# Designing a minibinder against a DUF4435 domain-containing protein

The target is a DUF4435 domain-containing protein from Pseudomonadota.

Target sequence: MSSLRKFQIEPNYILNNALSMFRSKKIRTAIVEGVCDKRFLSQWIPLNAAIRFDGLNGKLLVDLVYKNSRLKPYSDYEFLYFFADIDFDVITEQPLHNHPKFIYNVFCFEENRLHYNDLETYLINTSAFEKVLVNLDIDVNEAASLRERLERASRVTGSLRAADIIVQRSNNLRSSILNGLEIRPFFSSRDIAIDQGKLFKALPTWSNYREYTDDLVEAAKRLDRELPLGWSLSRGHDLTEMLALHLECRGQRGITAEKLELMLRLACELAEFQGSPMGKRLTASGGMTAMSPACEG

Starting binder: SDEESEEFMEFIQNQFDQMYEFLDELEEDEIEEAEEFIKFFLENMGFFKEDEDLTEDQREEIEENMERVRDRFEEIKEEFEEELEQ

Co-folded model of the target and the binder:
């Protein structure tokens, strides 16, 4: 690993570069989780906009850069925006950043109707999904049934993922209980369904802490019962993986989860983007500009 | 406040410590990109040095570290230039 690469992902060096760009050129910096987020946001930003992207190394780095930006000297300047998925942070009672410049992508604290944990889950619930189905020669009338089955199946894996966070924290464990969660061995590609019994029986073999797997299953079942709002326990990458497996079962070769995610981003309609929390931020002043830090207030 | 000033100096010193580590690990093929990186770093340290709450001794300490970074980087460039002339 090169020493330069190592420092390019250090929070304070990201902030130093961002501050230099702001002071010299009035260019503001959007800190995002990854290249896919950068590309998605870039679709809606004018080519001559005074904004650049940085971070590009996961949610933890976005959080660390945000925390450091609240300290002197960075706190004296309005030069940053932050974008991250909410994931399971509300469900698992993680601390949240309550700041107008920190956008939880497609999640809205004030309205449960926008209760999507990540961008992909949101896009599956827009007209982008129907456009993807049409371009794969799938009858668009199947969209409602596919969404329903995807949501139901994804709750099984998502409840385990959220439970893993809760049980790990409750027992002060150094690492997660699950050492990965592979969907395919327990997934019916044709039915878009998880064999829960088989999955729960297999959990000890995937566990860093075999003695906690009963607690994990119990917590996951409780979360599923207590969180009936649709998509609240869905992880977008699980959804696209499940859909990719289903499509393979239907003879659609070469359609990966990553390809579906790209198709969904390309298919996103302007009006639906504008209605999202990210889109509202970018359009509040006639488009996102690095020169209008207070327009979000 | 004196406590905030001391926390700010610790923050600054930690950044210089990281910069010294970076310089010690710097590779020949990184020199051109590193020059711009170091330039931005020093511009910010010079800007932070002007903070009203810093004492004159604190400002001088920052300036000394900035000079050490400049000097160390020039030494590294000279070392690599000598290797190329073989």
């Amino acid at each position: 690993m090169s020493s330069l690469r190592k420092f390019q992902i250090e929070p304070n060096y990201i902030l130093n570069n961002a501050l230099s760009m702001f002071r010299s050129k009035k260019i503001r910096t959007a800190i995002v989780e990854g290249v896919c987020d950068k590309r998605f946001l870039s679709q809606w930003i004018p080519l001559n906009a005074a904004i650049r992207f940085d971070g590009l190394n996961g949610k933890l780095l976005v959080d660390l850069v945000y925390k450091n930006s609240r300290l002197k000297p960075y706190s004296d300047y309005e030069f940053l925006y932050f974008f991250a998925d909410i994931d399971f942070d509300v469900i698992t009672e993680q601390p949240l950043h309550n700041h107008p410049k920190f956008i939880y992508n497609v999640f809205c604290f004030e309205e449960n109707r926008l209760h999507y944990n990540d961008l992909e889950t949101y896009l599956i619930n827009t007209s982008a999904f129907e456009k993807v189905l049409v371009n794969l020669d799938i009858d668009v009338n199947e969209a409602a049934s596919l969404r329903e089955r995807l949501e139901r199946a994804s709750r099984v894996t998502g409840s385990l993922r959220a439970a893993d966070i809760i049980v790990q924290r409750s027992n002060n464990l150094r690492s997660s209980i699950l050492n990965g969660l592979e969907i395919r061995p327990f997934f019916s590609s044709r039915d878009i369904a998880i064999d829960q019994g088989k999955l729960f029986k297999a959990l000890p073999t995937w566990s860093n802490y075999r003695e906690y797997t009963d607690d994990l299953v119990e917590a996951a079942k409780r979360l599923d019962r207590e969180l009936p709002l649709g998509w609240s326990l869905s992880r977008g990458h699980d959804l696209t993986e499940m859909l990719a497996l289903h499509l393979e079962c239907r003879g659609q070769r070469g359609i990966t989860a990553e390809k579906l995610e790209l198709m969904l981003r390309l298919a996103c309609e302007l009006a639906e983007f504008q209605g999202s929390p990210m889109g509202k931020r970018l359009t509040a002043s006639g488009g996102m500009t690095a020169m209008s830090p207070a327009c979000e207030g | 406040s004196d406590e905030e000033s001391e926390e700010f100096m610790e923050f600054i010193q930690n950044q210089f410590d990281q910069m010294y580590e970076f310089l010690d690990e710097l590779e020949e093929d990184e020199i051109e990109e590193a020059e711009e990186f170091i330039k931005f770093f020093l511009e910010n340290m010079g800007f932070f040095k002007e903070d009203e709450d810093l004492t004159e001794d604190q400002r001088e300490e920052i300036e000394e570290n900035m000079e050490r970074v400049r000097d160390r980087f020039e030494e590294i460039k000279e070392e690599f230039e000598e290797e190329l002339e073989q």

Every structure and binding outcome described here is computed rather than measured.

1. Glu30→Arg + Phe41→Tyr + Glu43→Asp + Phe48→Ile is predicted to be damaging, and the starting binder remains the baseline. In that design, Glu30 hydrogen-bonds to target Ser2 and Ser3, Phe41 lies against Tyr13, and Phe48 covers Leu19, Pro73 and Tyr74; Glu43 is peripheral. The variant has no reliable placement, so the loss cannot be traced to a particular contact.

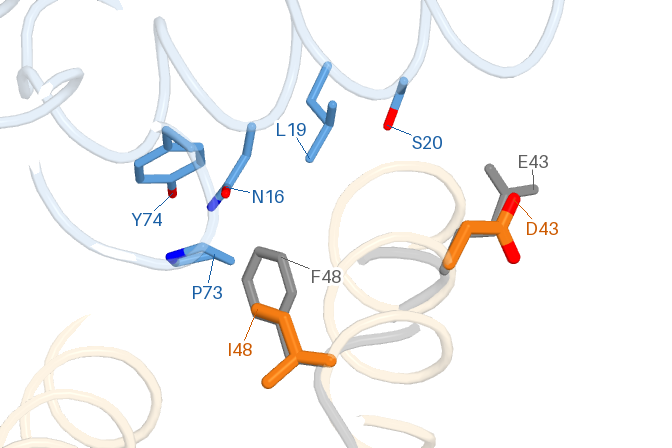
Phe48→Ile and Glu43→Asp, overlaid on the earlier pose near target Leu19, Ser20, Pro73 and Tyr74, with old side chains gray, new ones orange and target residues blue. In every panel, a dashed line is a polar contact in that particular model; the text follows the consensus of the predictions, so the two can differ.

2. Phe11→Leu + Gln15→Asn + Gln18→Phe + Phe22→Met strongly outperforms the baseline in silico and replaces it. The binder shifts, and position 11 leaves target Asn12, Pro73 and Tyr74 for Asn16 and Leu19. The shorter Asn15 keeps a hydrogen bond to target Asn16, while Met22 preserves the packing on Ser3, Leu4 and Phe7 and adds a backbone hydrogen bond to Ser3. Where Gln18 reached only target Tyr13, Phe18 spans Phe7, Glu10, Asn12 and Tyr13. A ring plausibly suits this partly aromatic surface, though the four mutations share the credit.

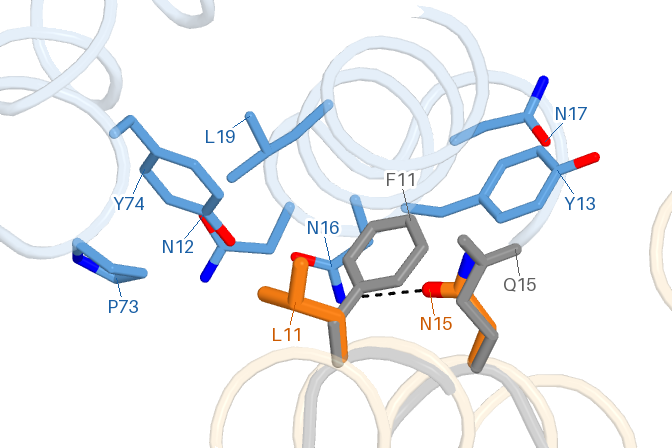
Gln15→Asn and Phe11→Leu, with the old binder overlaid on the new pose near target Asn12, Tyr13, Asn16 and Leu19.

3. With Glu7→Ala + Phe18→Trp, computed binding goes down sharply. Ala7 gives up a hydrogen bond to target Tyr77, although it also removes a like charge near Asp76. Trp18 meets the same residues as Phe18, but the pose shifts and binder Leu11 leaves target Asn16 and Leu19. Either the lost hydrogen bond or the bulkier ring could be responsible.

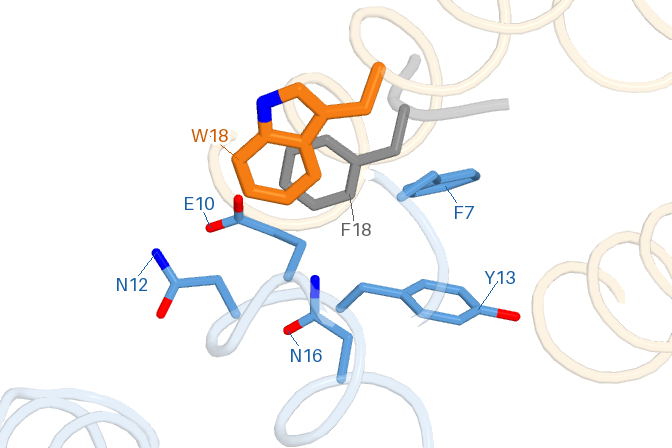
Phe18→Trp beside target Phe7, Glu10, Asn12 and Tyr13.

4. Phe8→Leu + Phe47→Tyr is predicted to weaken binding greatly. Phe8 rests on target Ser20 and Arg23, whereas the smaller Leu8 reaches only Arg23. Tyr47 adds contact with target Ser24 and a hydrogen bond to Lys25, but binder Phe18 loses target Asn12 and binder Phe48 loses Met21. The new polar contact apparently cannot compensate for the lost packing.

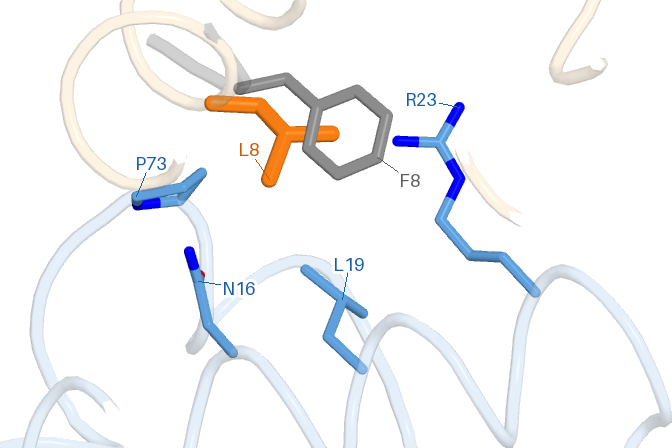
Phe8→Leu, with the old binder overlaid on the new pose near target Asn16, Leu19 and Arg23.

5. Glu4→Ile + Phe8→Lys + Leu11→Lys + Glu30→Ser underperforms in silico. The binder docks differently: Lys8 forms a salt bridge with target Asp76 but sits near the positive Lys72, and Lys11 moves to Leu71 and Lys72. Ser30 hydrogen-bonds to target Ser3 instead of Ser2, and position 4 stays marginal. Replacing two hydrophobic side chains with charges probably disfavors the previous seating on the target helix.

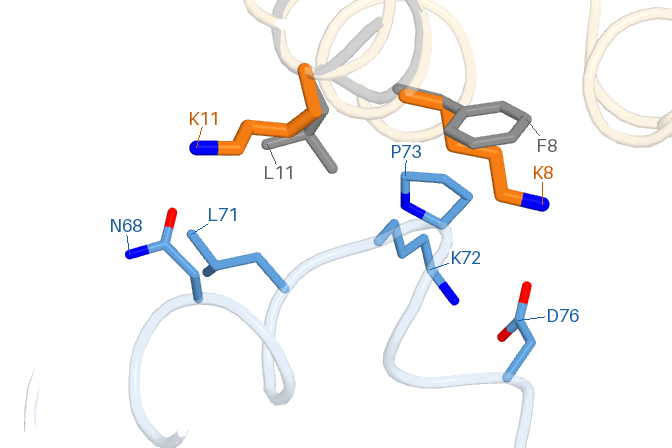
Leu11→Lys and Phe8→Lys, with the old binder overlaid on the new pose near target Leu71, Lys72 and Asp76.

6. Computed binding falls steeply with Ser5→Asp + Met22→Glu, and no dependable pose emerges. Ser5 only grazes target Arg23, but Met22 packs against Ser3, Leu4 and Phe7. The cost of burying a carboxylate on that largely nonpolar patch is the likelier explanation.

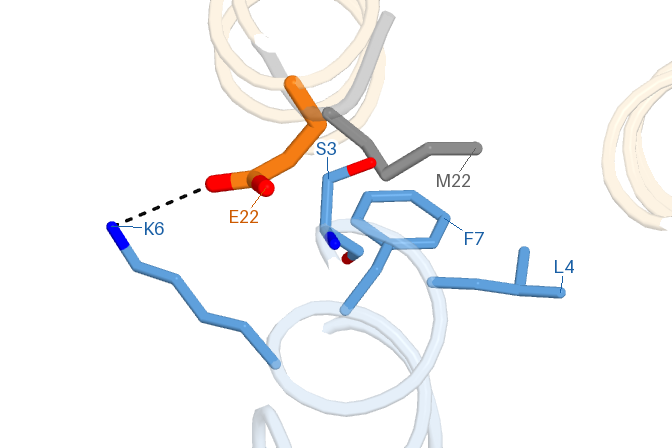
Met22→Glu beside target Ser3, Leu4 and Phe7.

7. Glu30→Gly + Asp51→Glu is predicted to be very damaging. Gly30 loses the hydrogen bond to target Ser2, and glycine may also loosen the binder's second helix. Glu51 retains the charge but loses the salt bridge to target Arg23, suggesting that reach matters. Binder Glu25 gains a salt bridge to target Lys6, but the hydrogen bonds from binder Glu7 and Asn15 disappear.

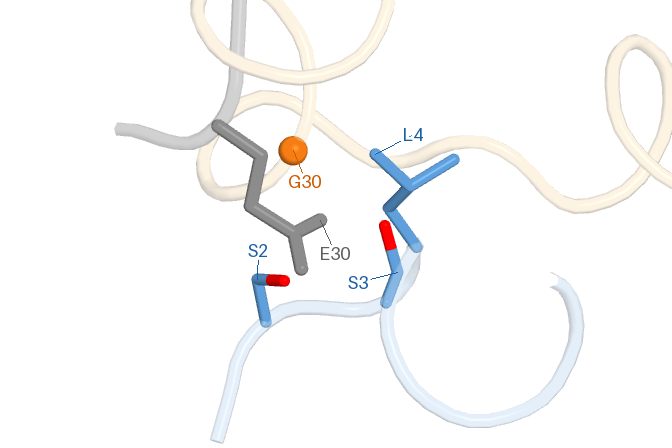
Glu30→Gly beside target Ser2, Ser3 and Leu4.

8. Phe8→Met + Glu25→Phe + Glu33→Asp + Phe41→Pro underperforms the baseline by a wide margin in silico. Met8 trades target Arg23 for Leu19, and the shorter Asp33 nearly loses Leu4. Phe25 gains target Phe7, but Pro41 abandons Phe7 and Tyr13 for Asn17. Proline also lacks the backbone NH needed within a helix, so it may harm the fold as well as the interface.

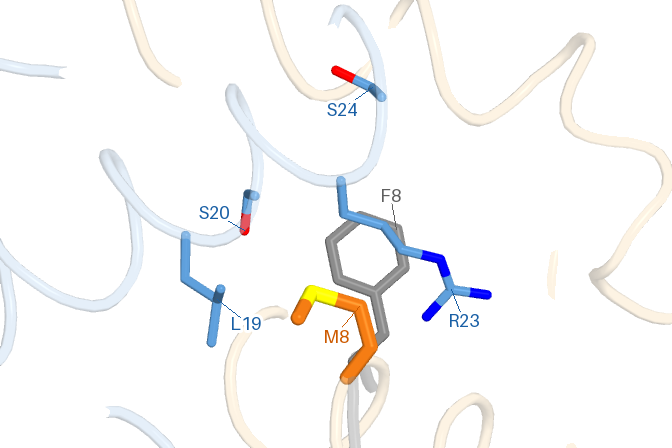
Phe8→Met beside target Leu19, Ser20 and Arg23.

9. For Met19→Glu + Glu30→Asp + Phe48→Tyr + Asp51→Leu, the prediction is much weaker binding, with no trustworthy pose. Glu19 introduces a charge where methionine lay against target Phe7, and Leu51 cannot form a salt bridge with Arg23. The contacts of binder Glu30 with target Ser2, and of binder Phe48 with Ser20 and Met21, are also at stake. The effects cannot be separated.

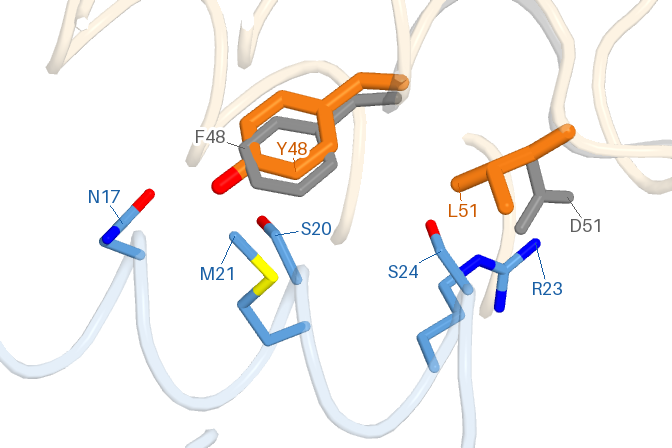
Phe48→Tyr and Asp51→Leu, overlaid on the earlier pose near target Ser20, Met21 and Arg23.

10. Asn14→Met + Phe18→Leu sends computed binding far down. Position 14 only brushes target Asn16 before and after. Leu18 keeps target Phe7 and Glu10 but loses Asn12 and Tyr13, which suggests that leucine is too small to cover the surface beneath the ring.

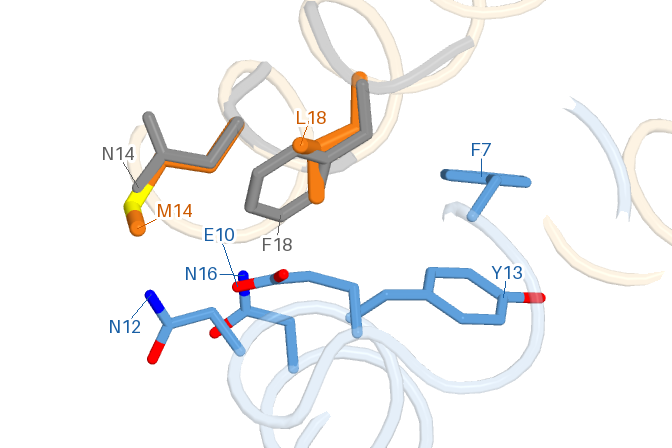
Phe18→Leu and Asn14→Met beside target Phe7, Asn12, Tyr13 and Asn16.

11. Asn14→Glu + Glu25→Asp is predicted to be advantageous and becomes the baseline. Both positions previously made only glancing contact. The longer Glu14 now hydrogen-bonds to target Asn16, whose amide is a good donor for a carboxylate, and Asp25 makes a backbone hydrogen bond with Ser3. The gain plausibly comes from adding these polar contacts while keeping the packing, though neither mutation is tested alone.

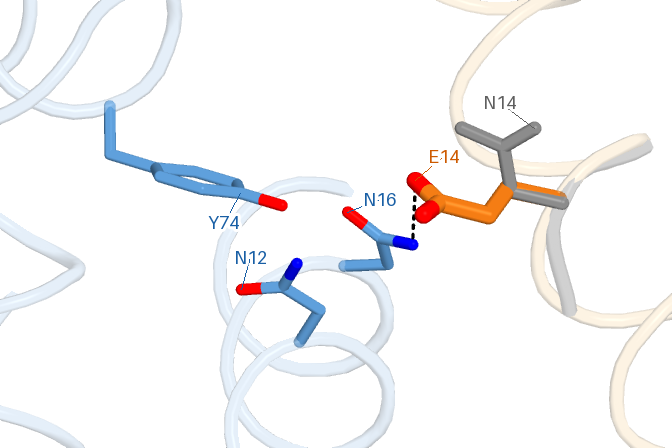
Asn14→Glu beside target Asn12, Asn16 and Tyr74.

12. Ile12→Val + Phe41→Tyr is predicted to weaken binding severely, leaving the pose uncertain. Ile12 scarcely reaches target Ser20, while Phe41 packs on Phe7 and Tyr13. The added hydroxyl may fit poorly there, consistent with trial 1, but valine could also disturb the binder's own helix packing.

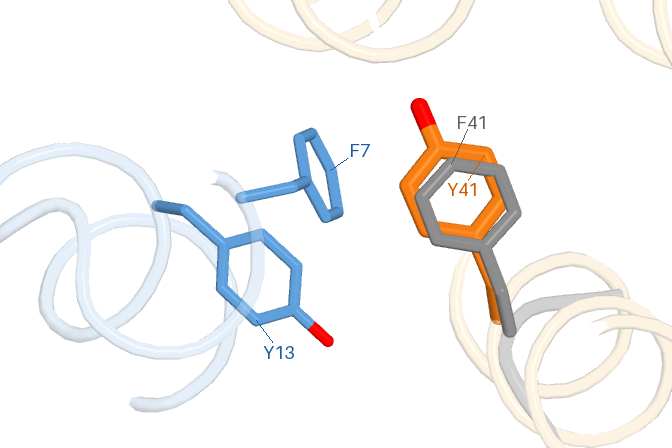
Phe41→Tyr beside target Phe7 and Tyr13.

13. In silico, Asn15→Phe + Phe41→Asn underperforms badly, and the binder cannot be placed with confidence. Phe15 cannot supply the side-chain hydrogen bond to target Asn16 and may crowd Tyr13. Asn41 removes a ring from against target Phe7 and Tyr13. Exchanging polar and aromatic character probably mismatches both sites.

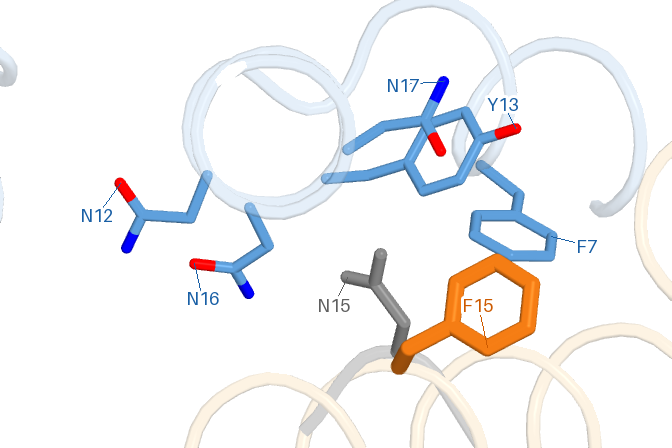
Asn15→Phe, overlaid on the earlier pose near target Tyr13, Asn16 and Asn17.

14. Computed binding drops heavily for Glu4→Asp + Asn15→Tyr + Met19→Trp + Leu26→Thr, again without a credible pose. Glu4 and Leu26 have little contact to lose. Tyr15 and Trp19 put large rings on adjacent helical turns, where smaller side chains met target Tyr13, Asn16 and Phe7, so crowding is a reasonable inference.

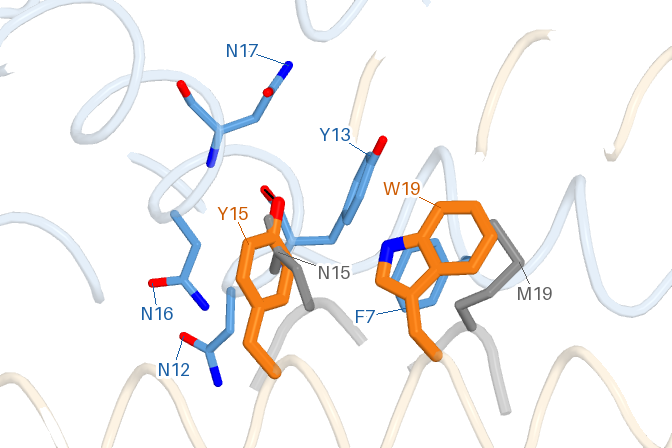
Asn15→Tyr and Met19→Trp beside target Phe7, Tyr13 and Asn16.

The best design comes from trial 11 and carries Phe11→Leu + Asn14→Glu + Gln15→Asn + Gln18→Phe + Phe22→Met + Glu25→Asp. It is predicted to bind far better than the starting binder, with a confidently modelled interface.

Final binder: SDEESEEFMELIQENFDFMYEMLDDLEEDEIEEAEEFIKFFLENMGFFKEDEDLTEDQREEIEENMERVRDRFEEIKEEFEEELEQ

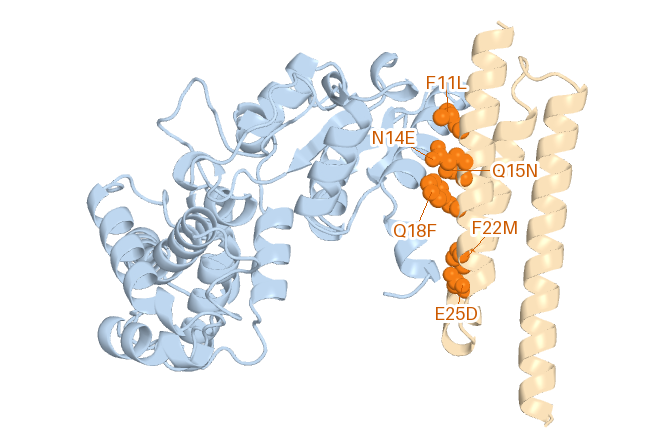
The final complex, with the target pale blue, the binder pale orange and side chains that differ from the start as orange spheres.

The predictions favor a binder that covers target Leu4, Phe7 and Tyr13 with nonpolar side chains: phenylalanine at binder positions 18, 37 and 41, and flexible methionine at 19 and 22. Further along the target helix, binder Leu11, Phe8 and Phe48 provide hydrophobic cover for Leu19, Ser20 and Met21.

Around this packing, the favored design places polar groups of suitable length. Binder Asn15 and Glu14 hydrogen-bond to target Asn16, while binder Glu7, Glu30 and the Asp25 backbone engage target Tyr77, Ser2 and Ser3, respectively. Binder Asp51 and Asp53 pair with target Arg23.

The predictions argue against charges at binder positions 8, 11, 19 and 22, large rings at 15, replacing the phenylalanines at 8, 18 or 41, and giving up the polar contacts at 7, 30 and 51. Because every trial combines mutations, these preferences for individual positions remain inferences.